The starting design is a 79-residue minibinder that lays two helices against an SCP2 domain-containing protein from Frankiaceae. Nothing here comes from a binding experiment: every structure and every outcome is computed.

Target sequence, possibly one domain of the full protein: MADREQCEAALRGLADRLDALGKAGRPPSAPNRTLMCRLPDLGTSYVAELRDGSLLDIAEGARSAQITFTLSSDDLIAVTSGRLAVASAWATGRLKVDASLRDLLRVRSLL

Starting binder sequence: DPEANETPEEVREFFRDLRKKYHEFLKEIAKEDTEEADEDIKAGHDLLMQMLAKTKNEKMKKTIRELLKEVEAVIKARQ

Predicted structure:
Amino acid sequence: MADREQCEAALRGLADRLDALGKAGRPPSAPNRTLMCRLPDLGTSYVAELRDGSLLDIAEGARSAQITFTLSSDDLIAVTSGRLAVASAWATGRLKVDASLRDLLRVRSLL
Amino acid sequence: DPEANETPEEVREFFRDLRKKYHEFLKEIAKEDTEEADEDIKAGHDLLMQMLAKTKNEKMKKTIRELLKEVEAVIKARQ
């Protein structure tokens, strides 16, 4: 089980990689959306905004979001590092996704 | 593997969510004649193919094959 500091670093690491993609060329084509990831094993959640291919305003907390992921802290690390594919996690029940299929398909490409 | 680690109810919940997501997707896509919609249809088809390749659950395979038929029919209707 990862801790809060590790999960926050993983989310910020993903944000940094998305920013680098934007600077290197065309940013990923993804819709602008509010995001939440729930971490039941840590008893907390993180919120953020996906805007113009960037992951912004990462903060601990909960709010109504257009896309909600529910996963373990260890799986958050694995997904954000590219070790675990979103589609594989979803298909095996490790990741629950509250989103449209179109949003799921678009967001998984960022990883 | 859903069959390996999940209760029958968890597997059933996943089937319902999978069908719901694809049926709503195909309904929405039917209203759009755009290159982005074509790209999304291809991505949705590829996802089902990936899931079919990974699952050992025969009920899941049957569900995925049914959804593949629906997606492929939409692709064919769009040219």

On the binder's first helix, F14, L18 and K21 gather around target W90, while Y22 and F25 rest against target L101. From the second helix, L47 and M51 also reach W90, A43 and L47 meet target L105, and K54 hydrogen-bonds to target S88. Binder E28, E32 and D40 form salt bridges with target R102. Throughout, residues numbered above 79 belong to the target, and the others named belong to the binder.

## Variant 1: Y22→R

Consider Y22→R. Relative to the starting design, predicted affinity is sharply lowered. The tyrosine on the first helix rests against target L101, whereas arginine only grazes it, and the E28 salt bridge and the A43 and K54 contacts disappear. A flexible, charged side chain is probably a poor replacement for a ring beside this leucine.

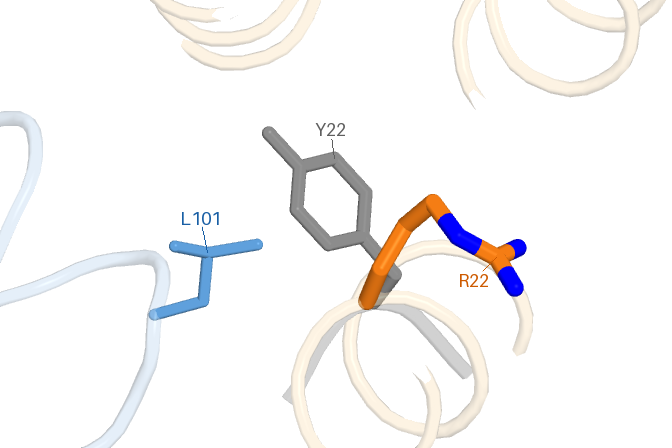
Y22→R beside target L101, with the old side chain in gray, the new one in orange and the target in blue. Throughout, dashed lines are the polar contacts of just the one model drawn; the description keeps to bonds found in a majority of the models.

## Variant 2: F25→I

What F25→I does to predicted binding is reduce it greatly. Phenylalanine lies against target L101 and R102, and the shorter, branched isoleucine may be unable to fill that space. This remains a guess, because the variant cannot be placed reliably on the target.

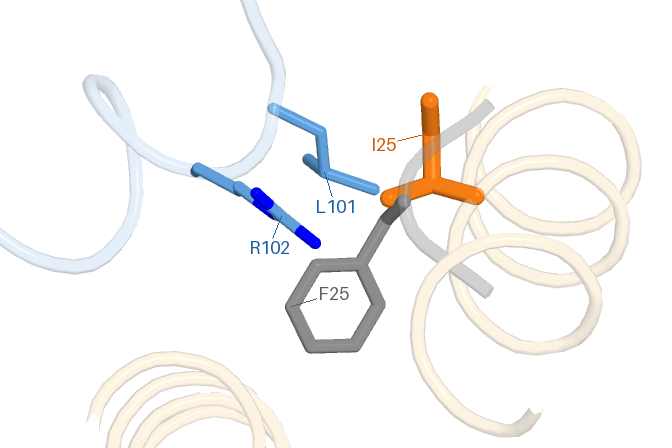
F25→I with target L101 and R102.

## Variant 3: E32→Q

The E32→Q variant is predicted to bind about as well as the starting design. This loop residue trades its salt bridge with target R102 for a hydrogen bond, which suggests that its negative charge is dispensable. The substitution is not kept.

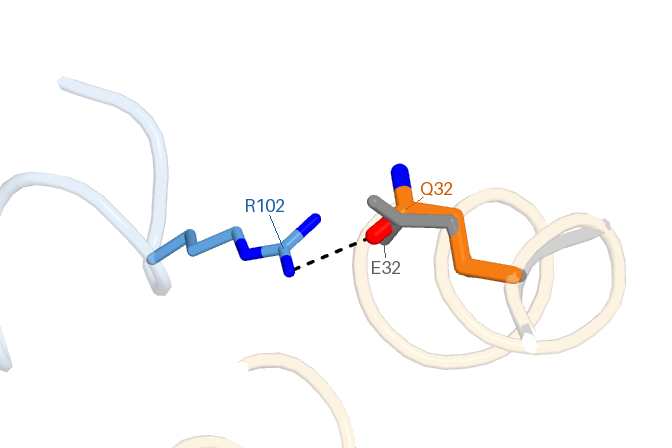
E32→Q next to target R102.

## Variant 4: A43→W

With A43→W, computed affinity is lowered. Alanine on the second helix touches target L105, and tryptophan reaches R106 as well. The contacts alone do not explain the loss, though so large a ring may fit awkwardly. Touching more of the target need not mean fitting it better.

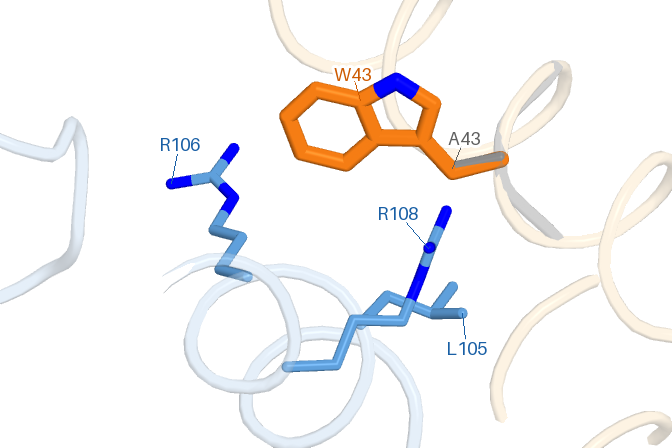
A43→W among target L105, R106 and R108.

## Variant 5: F25→Y

The effect of F25→Y is a large drop in predicted binding. Tyrosine still meets target L101 and R102, although binder A43 loses touch with L105. The only chemical addition is a hydroxyl, which may crowd the site or be shielded from water without finding a partner.

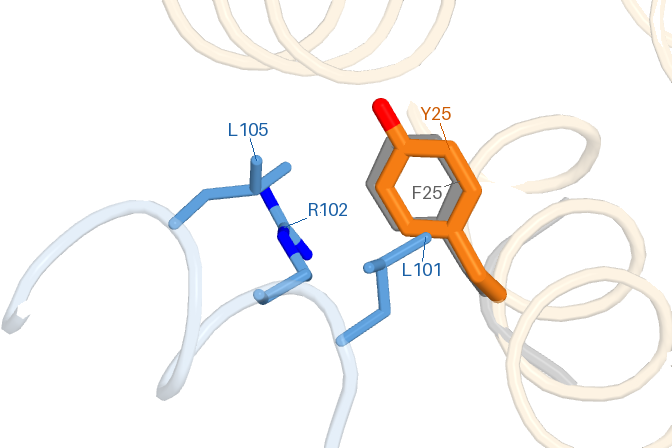
F25→Y with target L101, R102 and L105.

## Variant 6: F14→Y

The F14→Y variant is expected to bind about as well as the starting design. Phenylalanine touches target W90 and A91; tyrosine stays on W90 and hydrogen-bonds to its backbone, while the A91 contact and binder K54's bond to S88 are lost. This site seems able to accommodate a hydroxyl without profiting from it, and F14 stays.

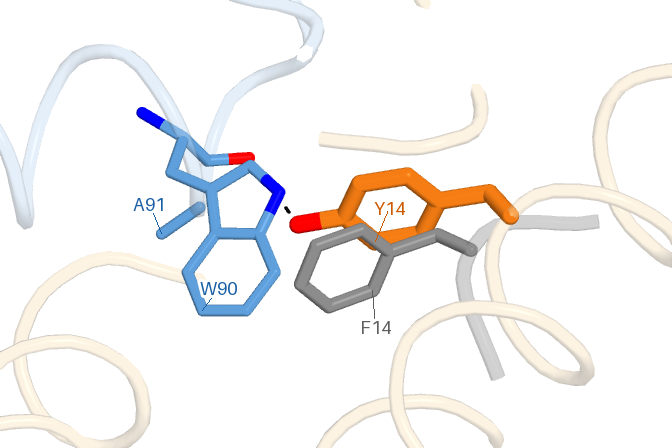
F14→Y beside target W90 and A91.

## Variant 7: Y22→F

Consider Y22→F. Predicted affinity is neither raised nor lowered. Either ring rests on target L101, suggesting that the ring matters more than the hydroxyl. Elsewhere, binder F25 reaches L105, D46 pairs with target R108, and K54 loses its hydrogen bond, with no net benefit. Y22 is retained.

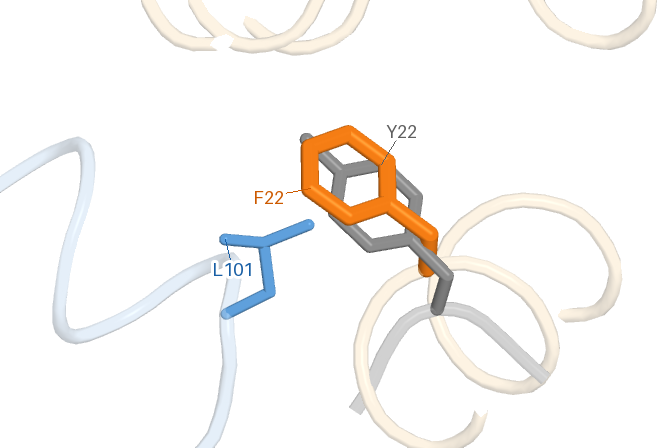
Y22→F against target L101.

## Variant 8: E32→M

What E32→M does to modelled binding is essentially nothing. Methionine lies against target R102 in place of the salt bridge, and binder D17 gains a hydrogen bond to W90. As with glutamine, the loop appears to manage without a charge here. E32 stays.

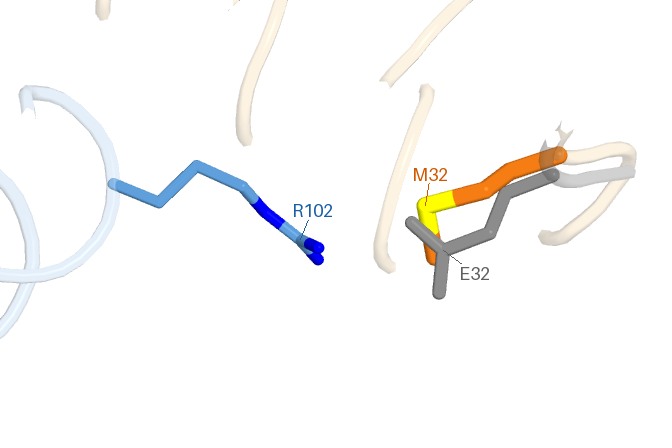
E32→M alongside target R102.

## Variant 9: L47→Y

The L47→Y variant is predicted to bind far worse. Leucine on the second helix sits among target A87, W90 and L105. Tyrosine keeps W90 and L105 but exchanges A87 for R108, and binder K54 loses its bond to S88. A longer, rigid side chain with a polar tip probably suits this nonpolar patch poorly.

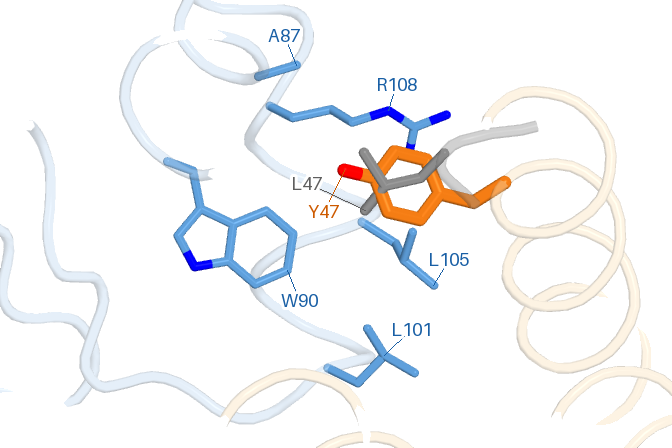
L47→Y among target A87, W90, L101, L105 and R108.

## Variant 10: I29→M

With I29→M, predicted affinity is raised. Isoleucine on the first helix only brushes target R102, whereas methionine settles against it. Binder D40 now also lies against R102, and F25 extends its contact to L105. Arginine has a hydrocarbon stem as well as a charged tip, and the longer, unbranched methionine plausibly fits along it. This becomes the best design so far, and M29 is carried forward.

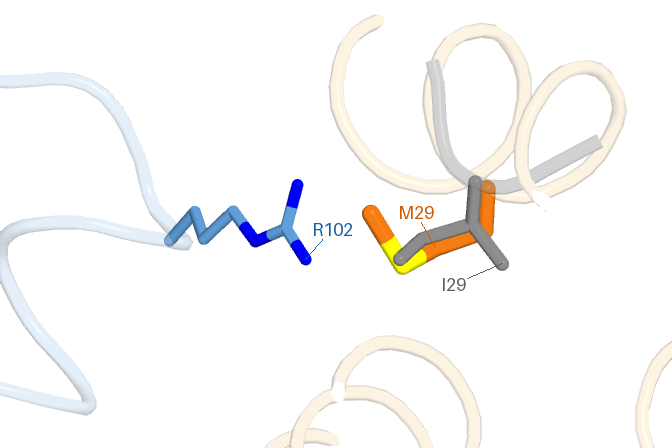
I29→M next to target R102.

## Variant 11: F25→P

Relative to the best design so far, F25→P greatly reduces predicted binding. Phenylalanine spans target L101, R102 and L105, but proline touches only L101. Binder E28 loses its salt bridge, and new contacts from D46 and Q50 do not compensate. Proline offers much less surface and, lacking a backbone amide hydrogen, may also distort the first helix.

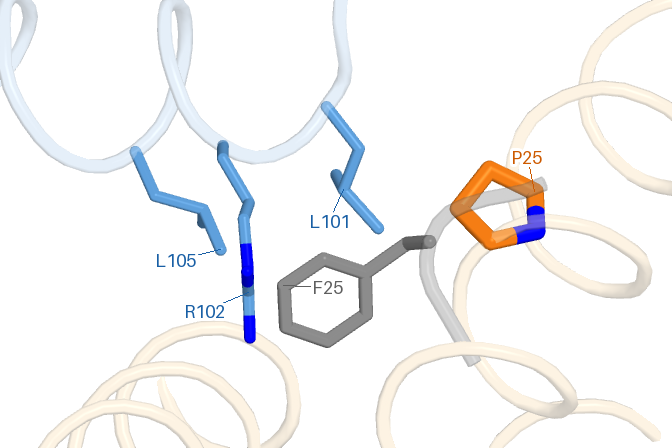
F25→P with target L101, R102 and L105.

## Variant 12: K21→H

The K21→H variant is expected to bind worse. Lysine lies along target W90 and hydrogen-bonds to the backbone of V97 and A99. Histidine makes only glancing contact with A99 and L101, probably because it lacks the reach to do both jobs. A new salt bridge between binder D46 and target R108 does not make up the difference.

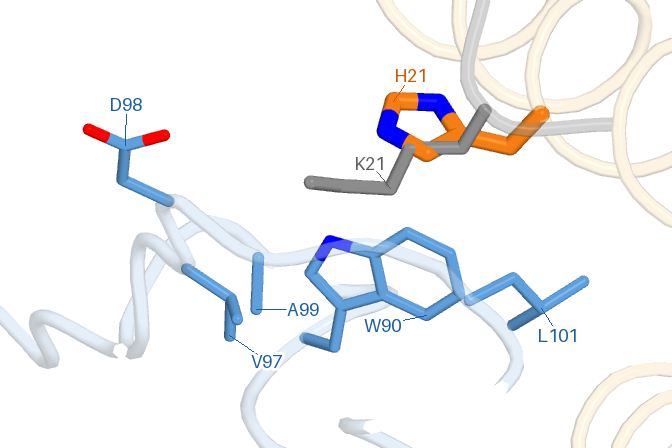
K21→H near target W90, V97, D98, A99 and L101.

## Variant 13: F25→Y

Consider F25→Y again, now with M29 present. Computed affinity is sharply lowered. Both rings touch target L101, R102 and L105, so the contacts offer no explanation. Seeing the same penalty in two backgrounds strengthens the inference that the hydroxyl itself is unwelcome.

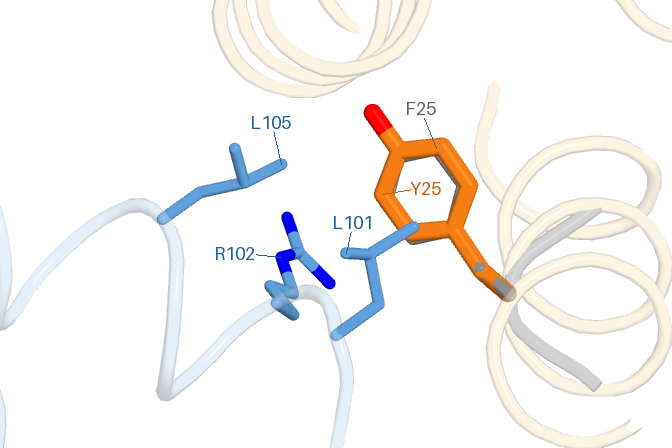
F25→Y amid target L101, R102 and L105.

## Variant 14: E13→Q

E13→Q does essentially nothing to predicted binding. Neither side chain at this first-helix position keeps a lasting contact with the target, so removing the charge probably leaves the interface undisturbed. The substitution is not carried forward.

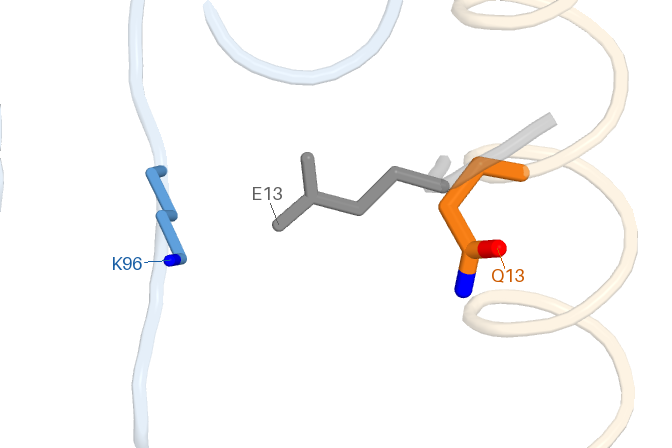
E13→Q with target K96 nearby.

## Variant 15: A37→D

The A37→D variant is predicted to bind worse. Alanine on the second helix scarcely reaches target R102, while aspartate forms a salt bridge with it. However, binder E28 and E32 lose their own bridges to that arginine, and M29 loses its contact. The new charge seems to draw R102 away from a more favorable arrangement.

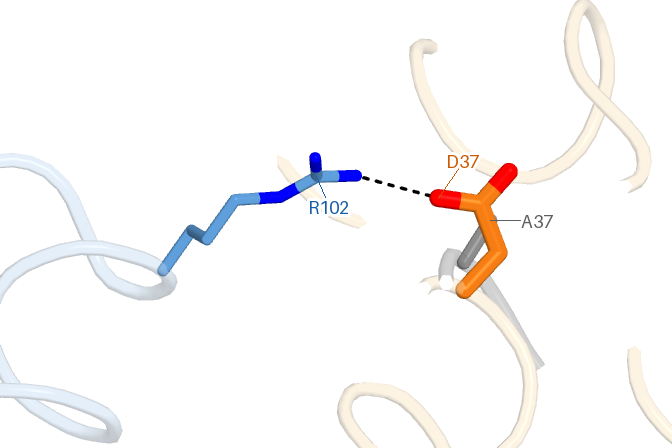
A37→D beside target R102.

## Variant 16: K54→A

With K54→A, predicted affinity is greatly raised. Lysine on the second helix hydrogen-bonds to target S88, whereas alanine simply rests against it. Binder P2 gains contact with target T92, E36 with R106, and D46 forms a salt bridge with R108, although F14 leaves A91. Removing a long, charged side chain may let the binder seat more snugly. This is now the best design so far, carrying both M29 and A54.

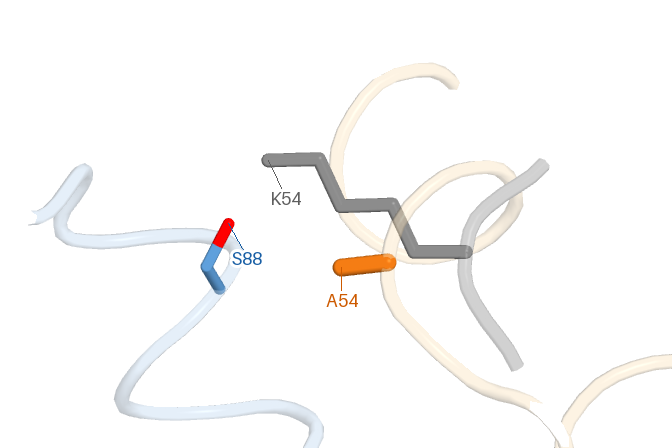
K54→A against target S88.

## Variant 17: D33→S

What D33→S does to modelled binding, relative to the best design so far, is essentially nothing. Neither aspartate nor serine in this binder loop engages the target consistently, which may be why the exchange is tolerated. D33 stays.

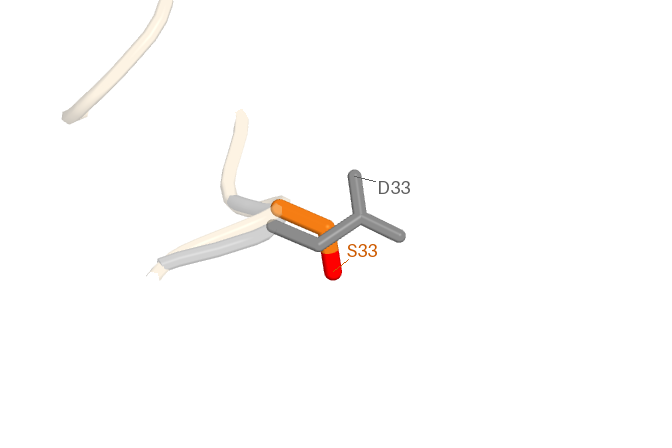
D33→S, with no target residue close enough to be drawn.

## Variant 18: E24→D

The E24→D variant is expected to bind about equally well. The substitution shortens a first-helix side chain while preserving its charge, and there is no persistent target contact before or after. E24 is retained.

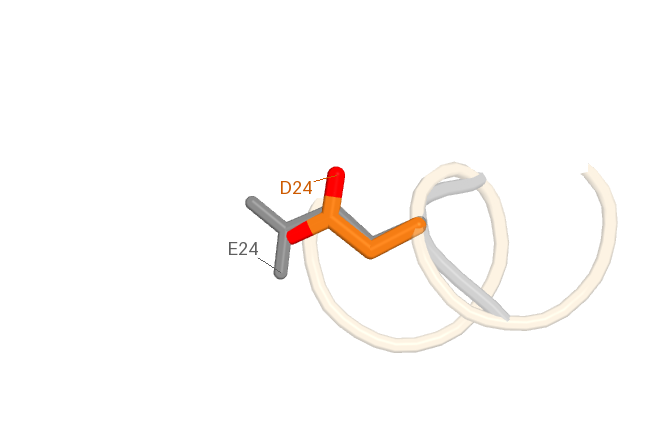
E24→D, with no target residue near enough to show.

## Variant 19: Y22→F

Consider Y22→F, this time alongside M29 and A54. Predicted affinity is about unchanged. Phenylalanine keeps the contact with target L101 and also touches W90, without evident gain. Again the hydroxyl appears optional, and Y22 stays.

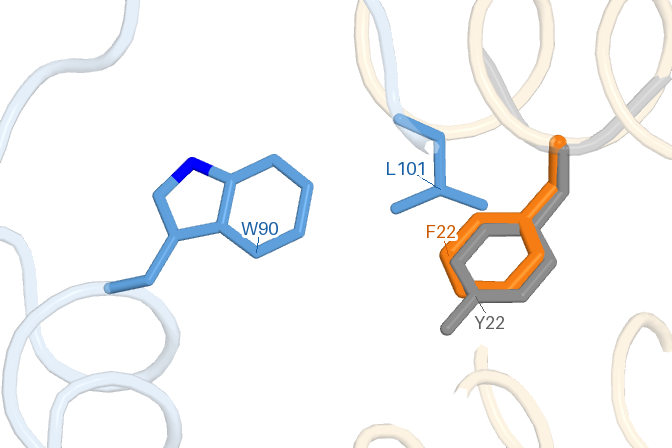
Y22→F with target W90 and L101.

## The final design

The best design overall is I29→M/K54→A. It has a confidently modelled interface and is predicted to bind far better than the starting design.

Final binder sequence: DPEANETPEEVREFFRDLRKKYHEFLKEMAKEDTEEADEDIKAGHDLLMQMLAATKNEKMKKTIRELLKEVEAVIKARQ

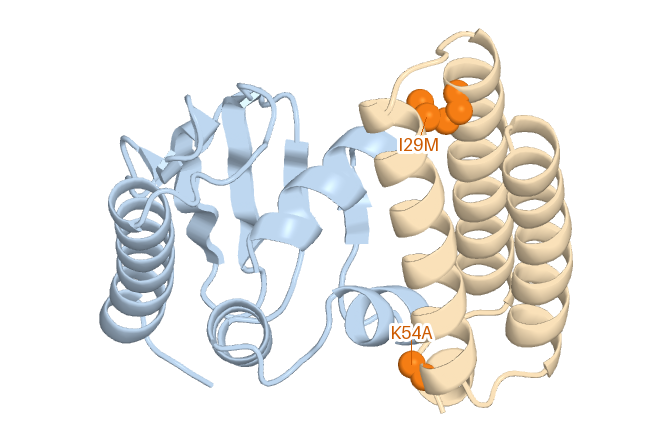
The whole final complex, with the target in pale blue, the binder in pale orange and the side chains from I29→M/K54→A as orange spheres.

## What this target wants

The predictions favor a closely fitted nonpolar core over target W90, L101 and L105. Binder position 25 is especially demanding, with phenylalanine far ahead of isoleucine, tyrosine and proline. Position 22 accepts tyrosine or phenylalanine but not arginine, and position 14 also takes either ring. Leucine is preferred to tyrosine at 47, and lysine to histidine at 21, where it both lies along W90 and reaches the target backbone. Binder L18 and M51 also cover W90, though neither is varied here.

On the second helix, the predictions favor small side chains at two places: alanine at 43, facing target L105, and alanine at 54, facing target S88, even at the cost of a hydrogen bond.

Around the target's arginines, the favored design combines nonpolar contact with acidic partners. Methionine at 29 lies against R102, while binder E28, E32 and D40 pair with R102, E36 and D40 with R106, and D46 with R108. The charge at 32 appears optional, and an extra acid at 37 is best avoided, since it seems to compete for R102. Conservative substitutions at 13, 24 and 33, which make no lasting contact, leave predicted binding about the same. Above all, the predictions argue against disturbing F25, losing the ring at 22 or adding bulk where the second helix meets the target.